Side-chain changes in a nanobody against a TfoX N-terminal domain-containing protein

The target was a TfoX N-terminal domain-containing protein, or one domain of it: MARDPGLEELMREELGGQPGLAEKSMFGGWAFMLNGNLLCCARQDGMLIRLGKGNDGWALALPGVIQMLSGERVMHGWVRGNAKVYGDDALRRRLLDAALAYVESLPSK

The starting binder was a nanobody: QLQLVESGGGLVQAGGSMRLSCAASRNIINPVTGWHRQAPGKQRELVAKINGGQLLYADSVKGRFTISRDNTKNTVYLQMNSLKVEDTAVYYCAAFESKVAVRYWGQGTQVTVSS

In silico complex, binder last:
Amino acid sequence: MARDPGLEELMREELGGQPGLAEKSMFGGWAFMLNGNLLCCARQDGMLIRLGKGNDGWALALPGVIQMLSGERVMHGWVRGNAKVYGDDALRRRLLDAALAYVESLPSK
Amino acid sequence: QLQLVESGGGLVQAGGSMRLSCAASRNIINPVTGWHRQAPGKQRELVAKINGGQLLYADSVKGRFTISRDNTKNTVYLQMNSLKVEDTAVYYCAAFESKVAVRYWGQGTQVTVSS
Repeated sequence: MARDPGLEELMREELGGQPGLAEKSMFGGWAFMLNGNLLCCARQDGMLIRLGKGNDGWALALPGVIQMLSGERVMHGWVRGNAKVYGDDALRRRLLDAALAYVESLPSK
Repeated sequence: QLQLVESGGGLVQAGGSMRLSCAASRNIINPVTGWHRQAPGKQRELVAKINGGQLLYADSVKGRFTISRDNTKNTVYLQMNSLKVEDTAVYYCAAFESKVAVRYWGQGTQVTVSS
């Protein structure tokens, strides 16, 4: 699966300086990990964001944000934002901040 | 709307201690709460954060500052020990409400550490 270097840099700029942050190839794209937990992923089909179950309602109300699917199964708490979403600085920051808040609360792996 | 009110700031001599409090106007379930500071001419920086069972401290305050939370009072604290002149700043309380992805800030409290 193809990487999106432009989206990777936007994510890196927003996440820079976060302790425990790591990057690796994963999920058909470029993943950002926080303390061993998947935080977000840059893919050609959009920005994958882990918000956590019960924390995604505000995001799903936004144009260009959809539920993440695994096959036909809805991955509750995971969303995917298109280029209009991640190209908006305020919206990208809000999504990434929310993901940080959730993933930061998880046990380290 | 969530309102955050800081208290406990003031003047203290280097080597001294001070405890800051931040009271929230309502309860938030599992908030991310923390303290930031802004010294004159500098950017606001994270000092300490509590998120569930996870604590994070800036390197400059590790071993000297302790963040804690009293859920029964909707209050978060910052215990500051072994204060240095470089700790002089306006200290801001912050809380993040994950369900709506909104961050709230207090108005700040001045901490001045004299030599």

The site was largely helical, running from target Arg94 to Ser105 and into the loop beyond, with target Gly54, Asn55 and Trp58 alongside. Numbering is sequential along each chain and follows no antibody scheme. All structures and outcomes were computed, and none was confirmed by experiment.

In the binder's CDR2 loop, Lys49 formed a salt bridge with target Glu104, Asn51 hydrogen-bonded to that glutamate and the backbone of target Ala101, and Leu56 lay against target Pro19. In CDR3, Phe96 covered target Ala98 and Ala101, the latter also touched by Val32 of CDR1. Binder Val100 and Ala101 made backbone hydrogen bonds to target Arg94, and binder Arg103 paired with target Asp97. Each trial mutated the incumbent, the best binder so far.

In trial 1, mutating Lys49 to Gly, Val100 to Asn and Ala101 to Val was predicted to make the nanobody bind far less strongly. No reliable pose emerged, so only the old contacts offered clues. Glycine could not keep the salt bridge to target Glu104, and valine may have crowded target Trp58, where the binder's alanine had rested.

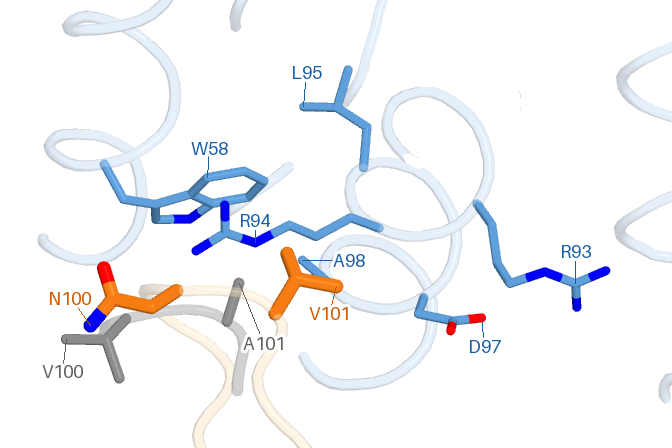
Ala101 to Val and Val100 to Asn overlaid on the earlier pose, with old side chains gray, new ones orange and target residues, including Trp58 and Arg94, blue. Here and below, any dashes link polar atoms that lie close in one sampled model; only those that persist from model to model count as bonds in the text.

In trial 2, Gln54 to Arg, Leu55 to Thr and Lys99 to Gly were together a predicted loss for binding. Binder Gln54 and Lys99 had only grazed the target, and Leu55 had no consistent partner. The variant could not be placed with confidence, and those sparse contacts did not explain the loss.

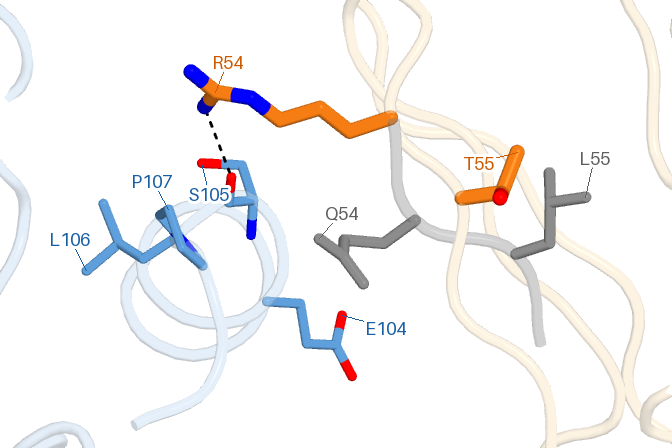
Gln54 to Arg and Leu55 to Thr beside target Glu104, Ser105, Leu106 and Pro107.

In trial 3, modelled binding after Lys49 to Ile was far worse than that of the incumbent. A branched hydrocarbon replaced the long, positively charged side chain that had reached target Glu104, and the pose became uncertain. Since this mutation came alone, it suggested that the salt bridge was an important anchor.

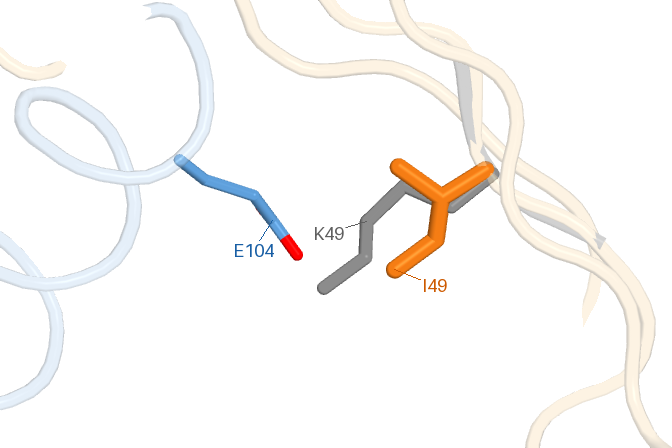
Lys49 to Ile overlaid on the earlier pose beside target Glu104.

In trial 4, with Phe96 mutated to Ala, Lys99 to Thr and Ala101 to Ile, the nanobody was expected to bind far less strongly. The ring covering target Ala98 and Ala101 was gone, while a larger residue needed room near target Trp58. Either could have hurt, and there was no dependable pose to consult.

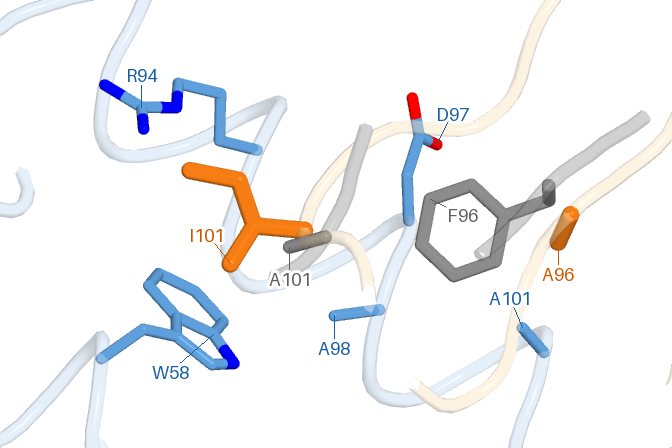
Ala101 to Ile and Phe96 to Ala near target Trp58, Arg94, Ala98 and Ala101.

In trial 5, Val100 to Glu was a computed loss for binding. The valine had bonded to target Arg94 through its backbone, which glutamate could in principle also do, yet the variant had no convincing placement. One possibility is that a negative charge was unwelcome near a helix bearing target Asp97.

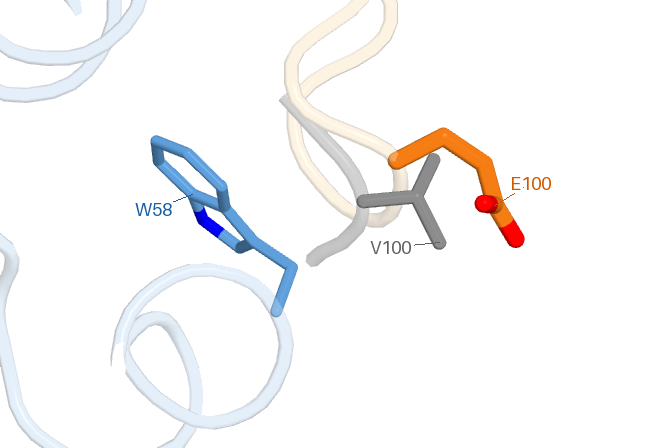
Val100 to Glu near target Trp58.

In trial 6, predicted binding after Gln54 to Lys, Ser98 to Ile and Arg103 to Trp was far better than that of the incumbent. Binder Lys54 hydrogen-bonded to the backbone of target Glu104 and Leu106, which glutamine had only brushed. Carbonyls at the end of a helix often lack partners and suit such a donor. Binder Ile98 packed against target Asn55, Ala101 and Tyr102, offering nonpolar surface that serine lacked. Binder Trp103 replaced the salt bridge to target Asp97 with a hydrogen bond. No single mutation could be credited, and all three were carried forward.

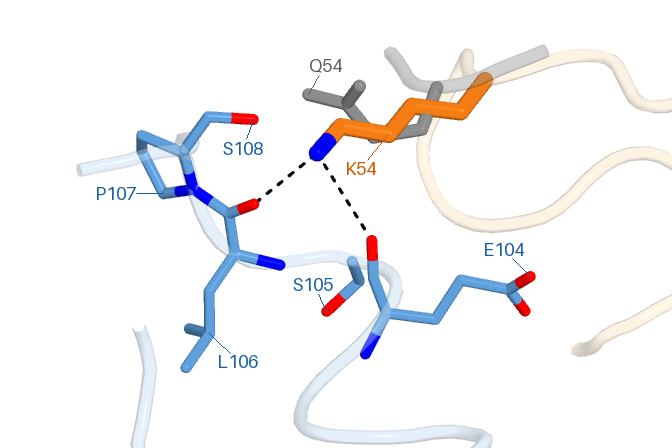
Gln54 to Lys beside target Glu104 through Ser108.

In trial 7, mutating Phe96 to Asn, Val100 to Trp and Trp103 to Tyr was predicted to weaken binding greatly. No trustworthy pose remained. A small polar amide was probably a poor substitute for the ring lying over target Asp97, Ala98 and Ala101, although the other two mutations may have contributed.

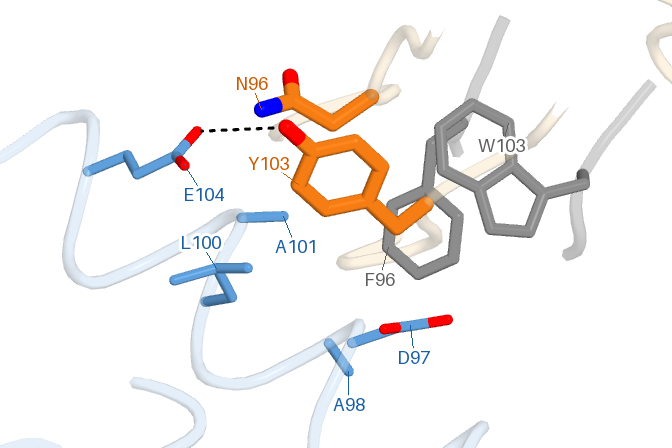
Phe96 to Asn and Trp103 to Tyr near target Asp97, Ala98, Leu100 and Ala101.

In trial 8, Pro31 to Leu was a predicted gain for binding. Neither residue at this CDR1 position made a lasting target contact. Elsewhere, binder Leu56 settled against target Glu104, and binder Val32 left target Ala101. Proline restricts the backbone, so its removal may have let the loop adjust, but the contacts gave no direct explanation. Leu31 was kept in the new incumbent.

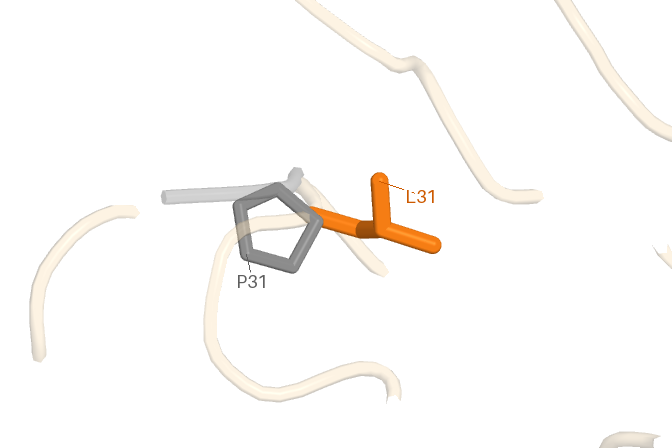
Pro31 to Leu, with no target residue close enough to draw.

In trial 9, computed binding after Lys49 to His, Asn51 to His and Lys99 to Leu was far worse than the incumbent's. Binder Lys49 and Asn51 had both held target Glu104. Histidine is shorter than lysine, usually uncharged and bulkier than asparagine, so it plausibly disrupted both links, though the pose was too uncertain to tell.

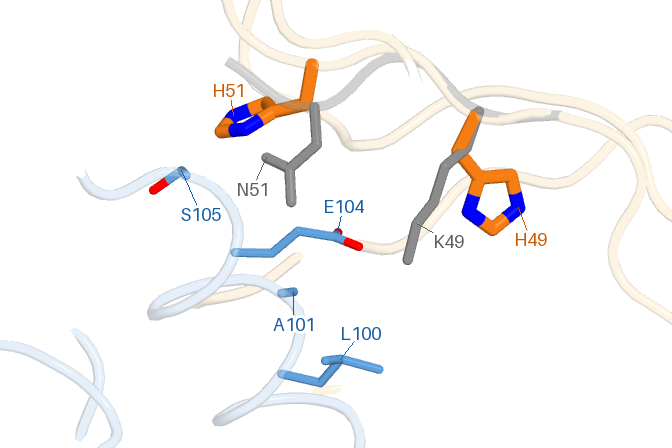
Asn51 to His and Lys49 to His overlaid on the earlier pose near target Ala101, Glu104 and Ser105.

In trial 10, with Lys99 mutated to Arg, the nanobody was expected to bind about as strongly as before. Lysine had skimmed target Gly54, Asn55 and Trp58, whereas arginine hydrogen-bonded to the backbone of that glycine. A bond at the rim competes with water and may add little. The incumbent kept Lys99.

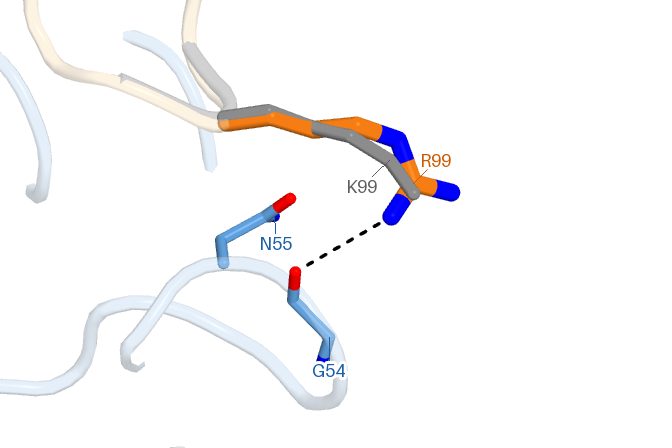
Lys99 to Arg beside target Gly54 and Asn55.

In trial 11, Lys99 to Tyr was a modelled loss for binding. The ring rested on target Asn55, so added contact did not guarantee improvement. Taken with the arginine result, this suggested a preference for a flexible, positive side chain here.

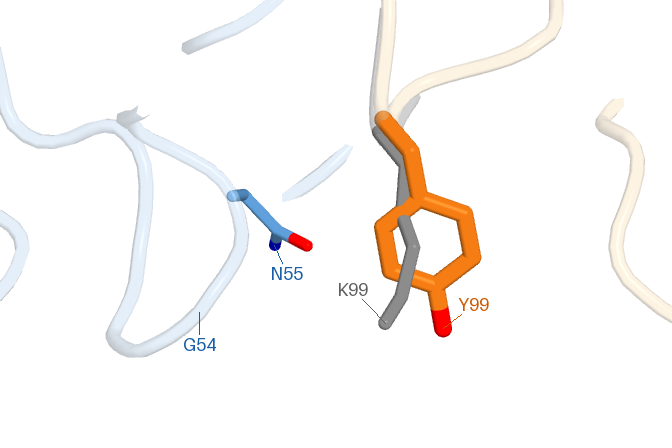
Lys99 to Tyr beside target Gly54 and Asn55.

In trial 12, predicted binding after Lys49 to His, Phe96 to Arg and Ala101 to Trp fell far below the incumbent's. The complex could not be modelled reliably. The mutations threatened the salt bridge to target Glu104, brought charge to the target's alanine patch, and added a large ring where a methyl group had fitted against target Trp58 and Arg94.

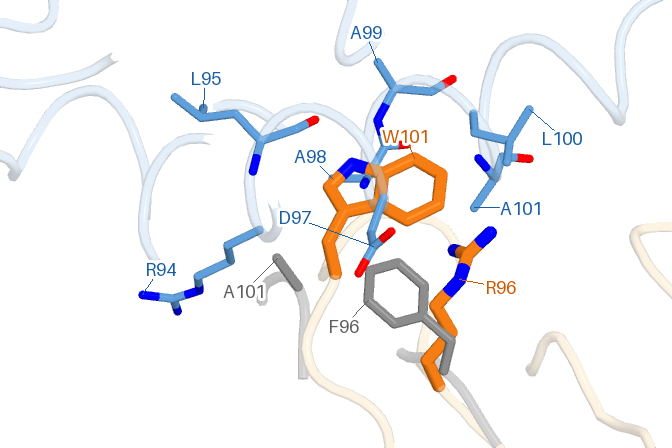
Ala101 to Trp and Phe96 to Arg overlaid on the earlier pose near target Arg94, Asp97, Ala98 and Ala101.

In trial 13, mutating Val100 to Ile was predicted to leave binding about as strong. The backbone hydrogen bond to target Arg94 persisted. Both side chains are nonpolar and branch next to the backbone, which may explain why isoleucine was tolerated where glutamate was not. Val100 stayed.

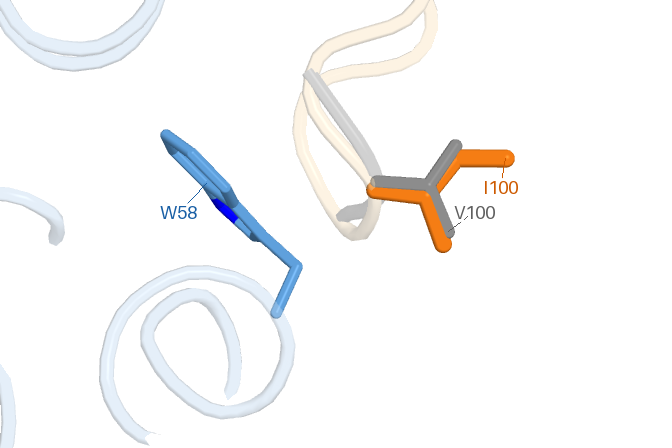
Val100 to Ile near target Trp58.

In trial 14, Asn51 to Leu, Phe96 to Thr and Val100 to Ala were a large computed loss for binding. Leucine could not reproduce the amide's hydrogen bonds to target Ala101 and Glu104, and threonine offered much less surface than phenylalanine. Without a credible pose, these remained likely causes only.

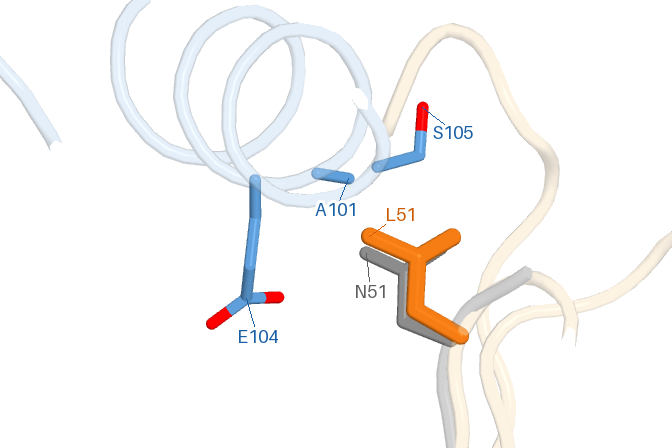
Asn51 to Leu overlaid on the earlier pose near target Ala101, Glu104 and Ser105.

In trial 15, modelled binding after Lys54 to Thr, Leu56 to Phe and Ile98 to Ala was far worse than that of the incumbent. Binder Thr54 lost the bonds to the backbone of target Glu104 and Leu106, and binder Ala98 hardly reached the surface that isoleucine had covered. Binder Phe56 lay against target Pro19 instead of Glu104, while binder Val32 regained target Ala101. The result supported a role for Lys54, Ile98 or both, without isolating either.

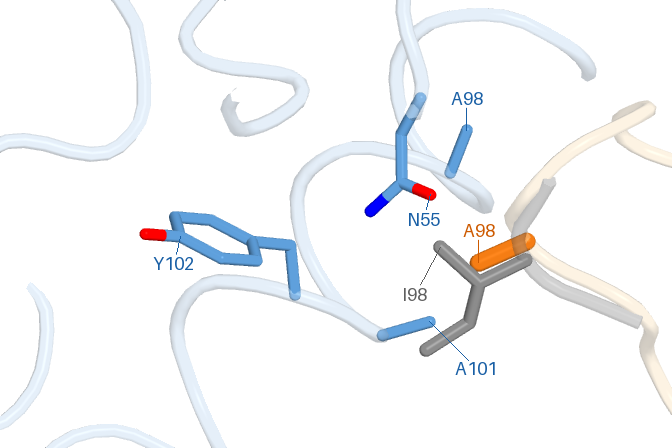
Ile98 to Ala near target Asn55, Ala98, Ala101 and Tyr102.

In trial 16, with Phe96 mutated to Leu, the nanobody was expected to bind far less strongly. Leucine made only glancing contact with target Asp97 and Ala101 and lost target Ala98. Being hydrophobic was apparently not enough. Alanines leave a shallow patch on a helix, and covering this one seemed to require the reach and flat face of a ring.

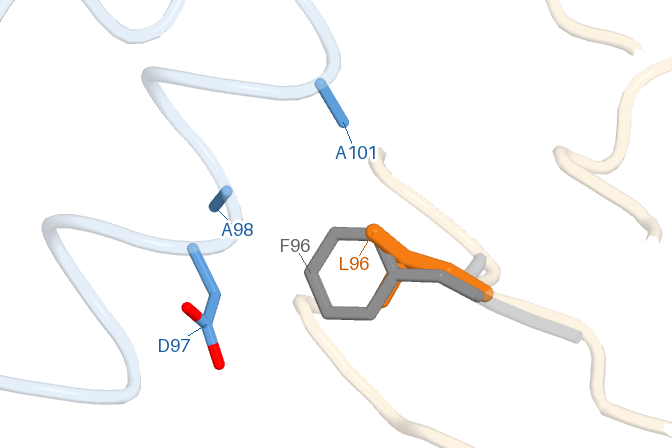
Phe96 to Leu near target Asp97, Ala98 and Ala101.

In trial 17, Lys49 to Tyr, Leu56 to Arg and Ala101 to Gln were a large predicted loss for binding. No clear pose was found. The lysine's pairing with target Glu104 was again removed, and a new arginine in the same loop did not rescue the design. Glutamine may also have been too long for the space by target Trp58 and Arg94.

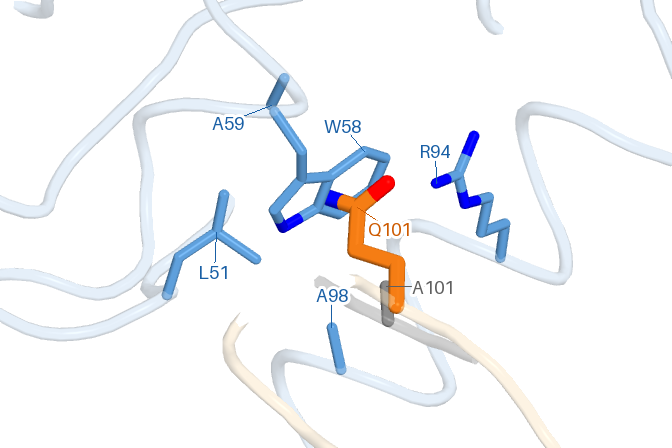
Ala101 to Gln overlaid on the earlier pose near target Trp58, Arg94 and Ala98.

In trial 18, computed binding after Phe96 to Tyr, Ala101 to Gly and Trp103 to Tyr was far worse than the incumbent's. Binder Tyr96 still covered both target alanines and added a hydrogen bond to the backbone of target Ala98. Binder Gly101 kept its backbone bond but lost the packing against target Trp58 and Arg94, and binder Tyr103 scarcely met target Asp97. The lost contacts may have outweighed the new bond, or the added hydroxyl may itself have fitted poorly.

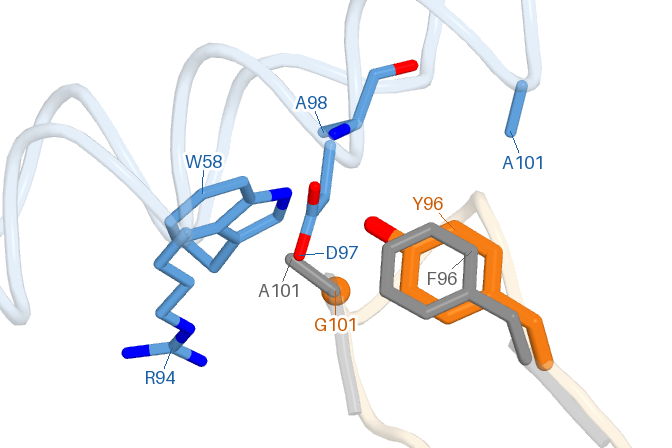
Phe96 to Tyr and Ala101 to Gly near target Trp58, Arg94, Asp97, Ala98 and Ala101.

In trial 19, mutating Asn51 to Pro, Leu56 to Tyr and Ile98 to Met was predicted to make the nanobody bind far less strongly. Binder Pro51 touched target Glu104 but made neither of asparagine's hydrogen bonds, and binder Tyr56 found no stable partner. Methionine kept all of isoleucine's neighbours, making the CDR2 mutations the likelier cause.

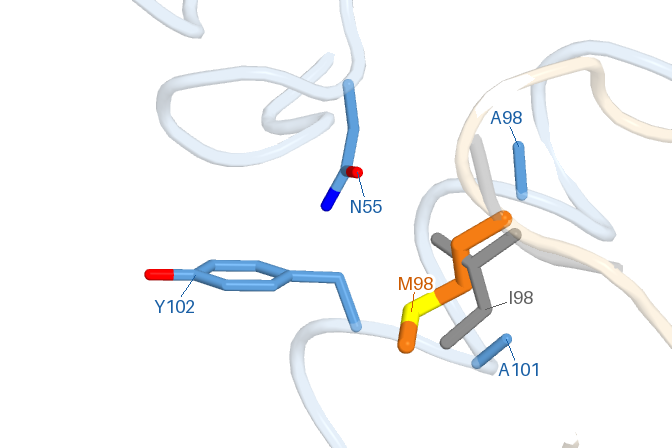
Ile98 to Met near target Asn55, Ala98, Ala101 and Tyr102.

The best design overall came from trial 8 and carried Pro31 to Leu, Gln54 to Lys, Ser98 to Ile and Arg103 to Trp. Its interface was modelled with confidence, and its predicted binding was far better than that of the start.

Its sequence was: QLQLVESGGGLVQAGGSMRLSCAASRNIINLVTGWHRQAPGKQRELVAKINGGKLLYADSVKGRFTISRDNTKNTVYLQMNSLKVEDTAVYYCAAFEIKVAVWYWGQGTQVTVSS

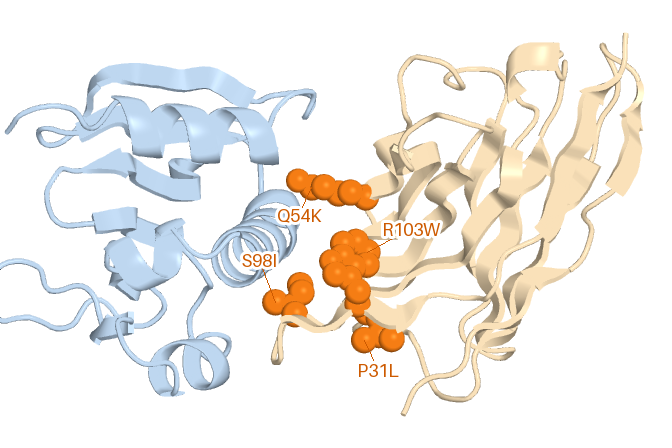
The whole final complex, with the target pale blue, the binder pale orange and the side chains that differ from the start as orange spheres.

For this target, the predictions favored hydrogen-bond donors around Glu104 and the end of its helix: binder Lys49 for the salt bridge, Asn51 for a compact amide, and Lys54 to reach the target backbone, with Leu56 packed alongside. Over target Asp97, Ala98, Ala101 and Tyr102, they favored large, mostly nonpolar side chains in binder Phe96, Ile98 and Trp103. Single mutations supported Lys49 and Phe96 most directly, while the evidence for the others came from combinations.

Near target Trp58 and Arg94, the favored binder kept its backbone hydrogen bonds, with valine or isoleucine at 100 and alanine at 101, although that alanine was never varied alone. Lysine or arginine suited binder position 99, and leucine was preferred to proline at 31. The predictions argued against removing the charge at 49, shrinking the ring at 96, or placing tyrosine at 99 or glutamate at 100, and less directly against giving up the amide at 51 or adding bulk at 101.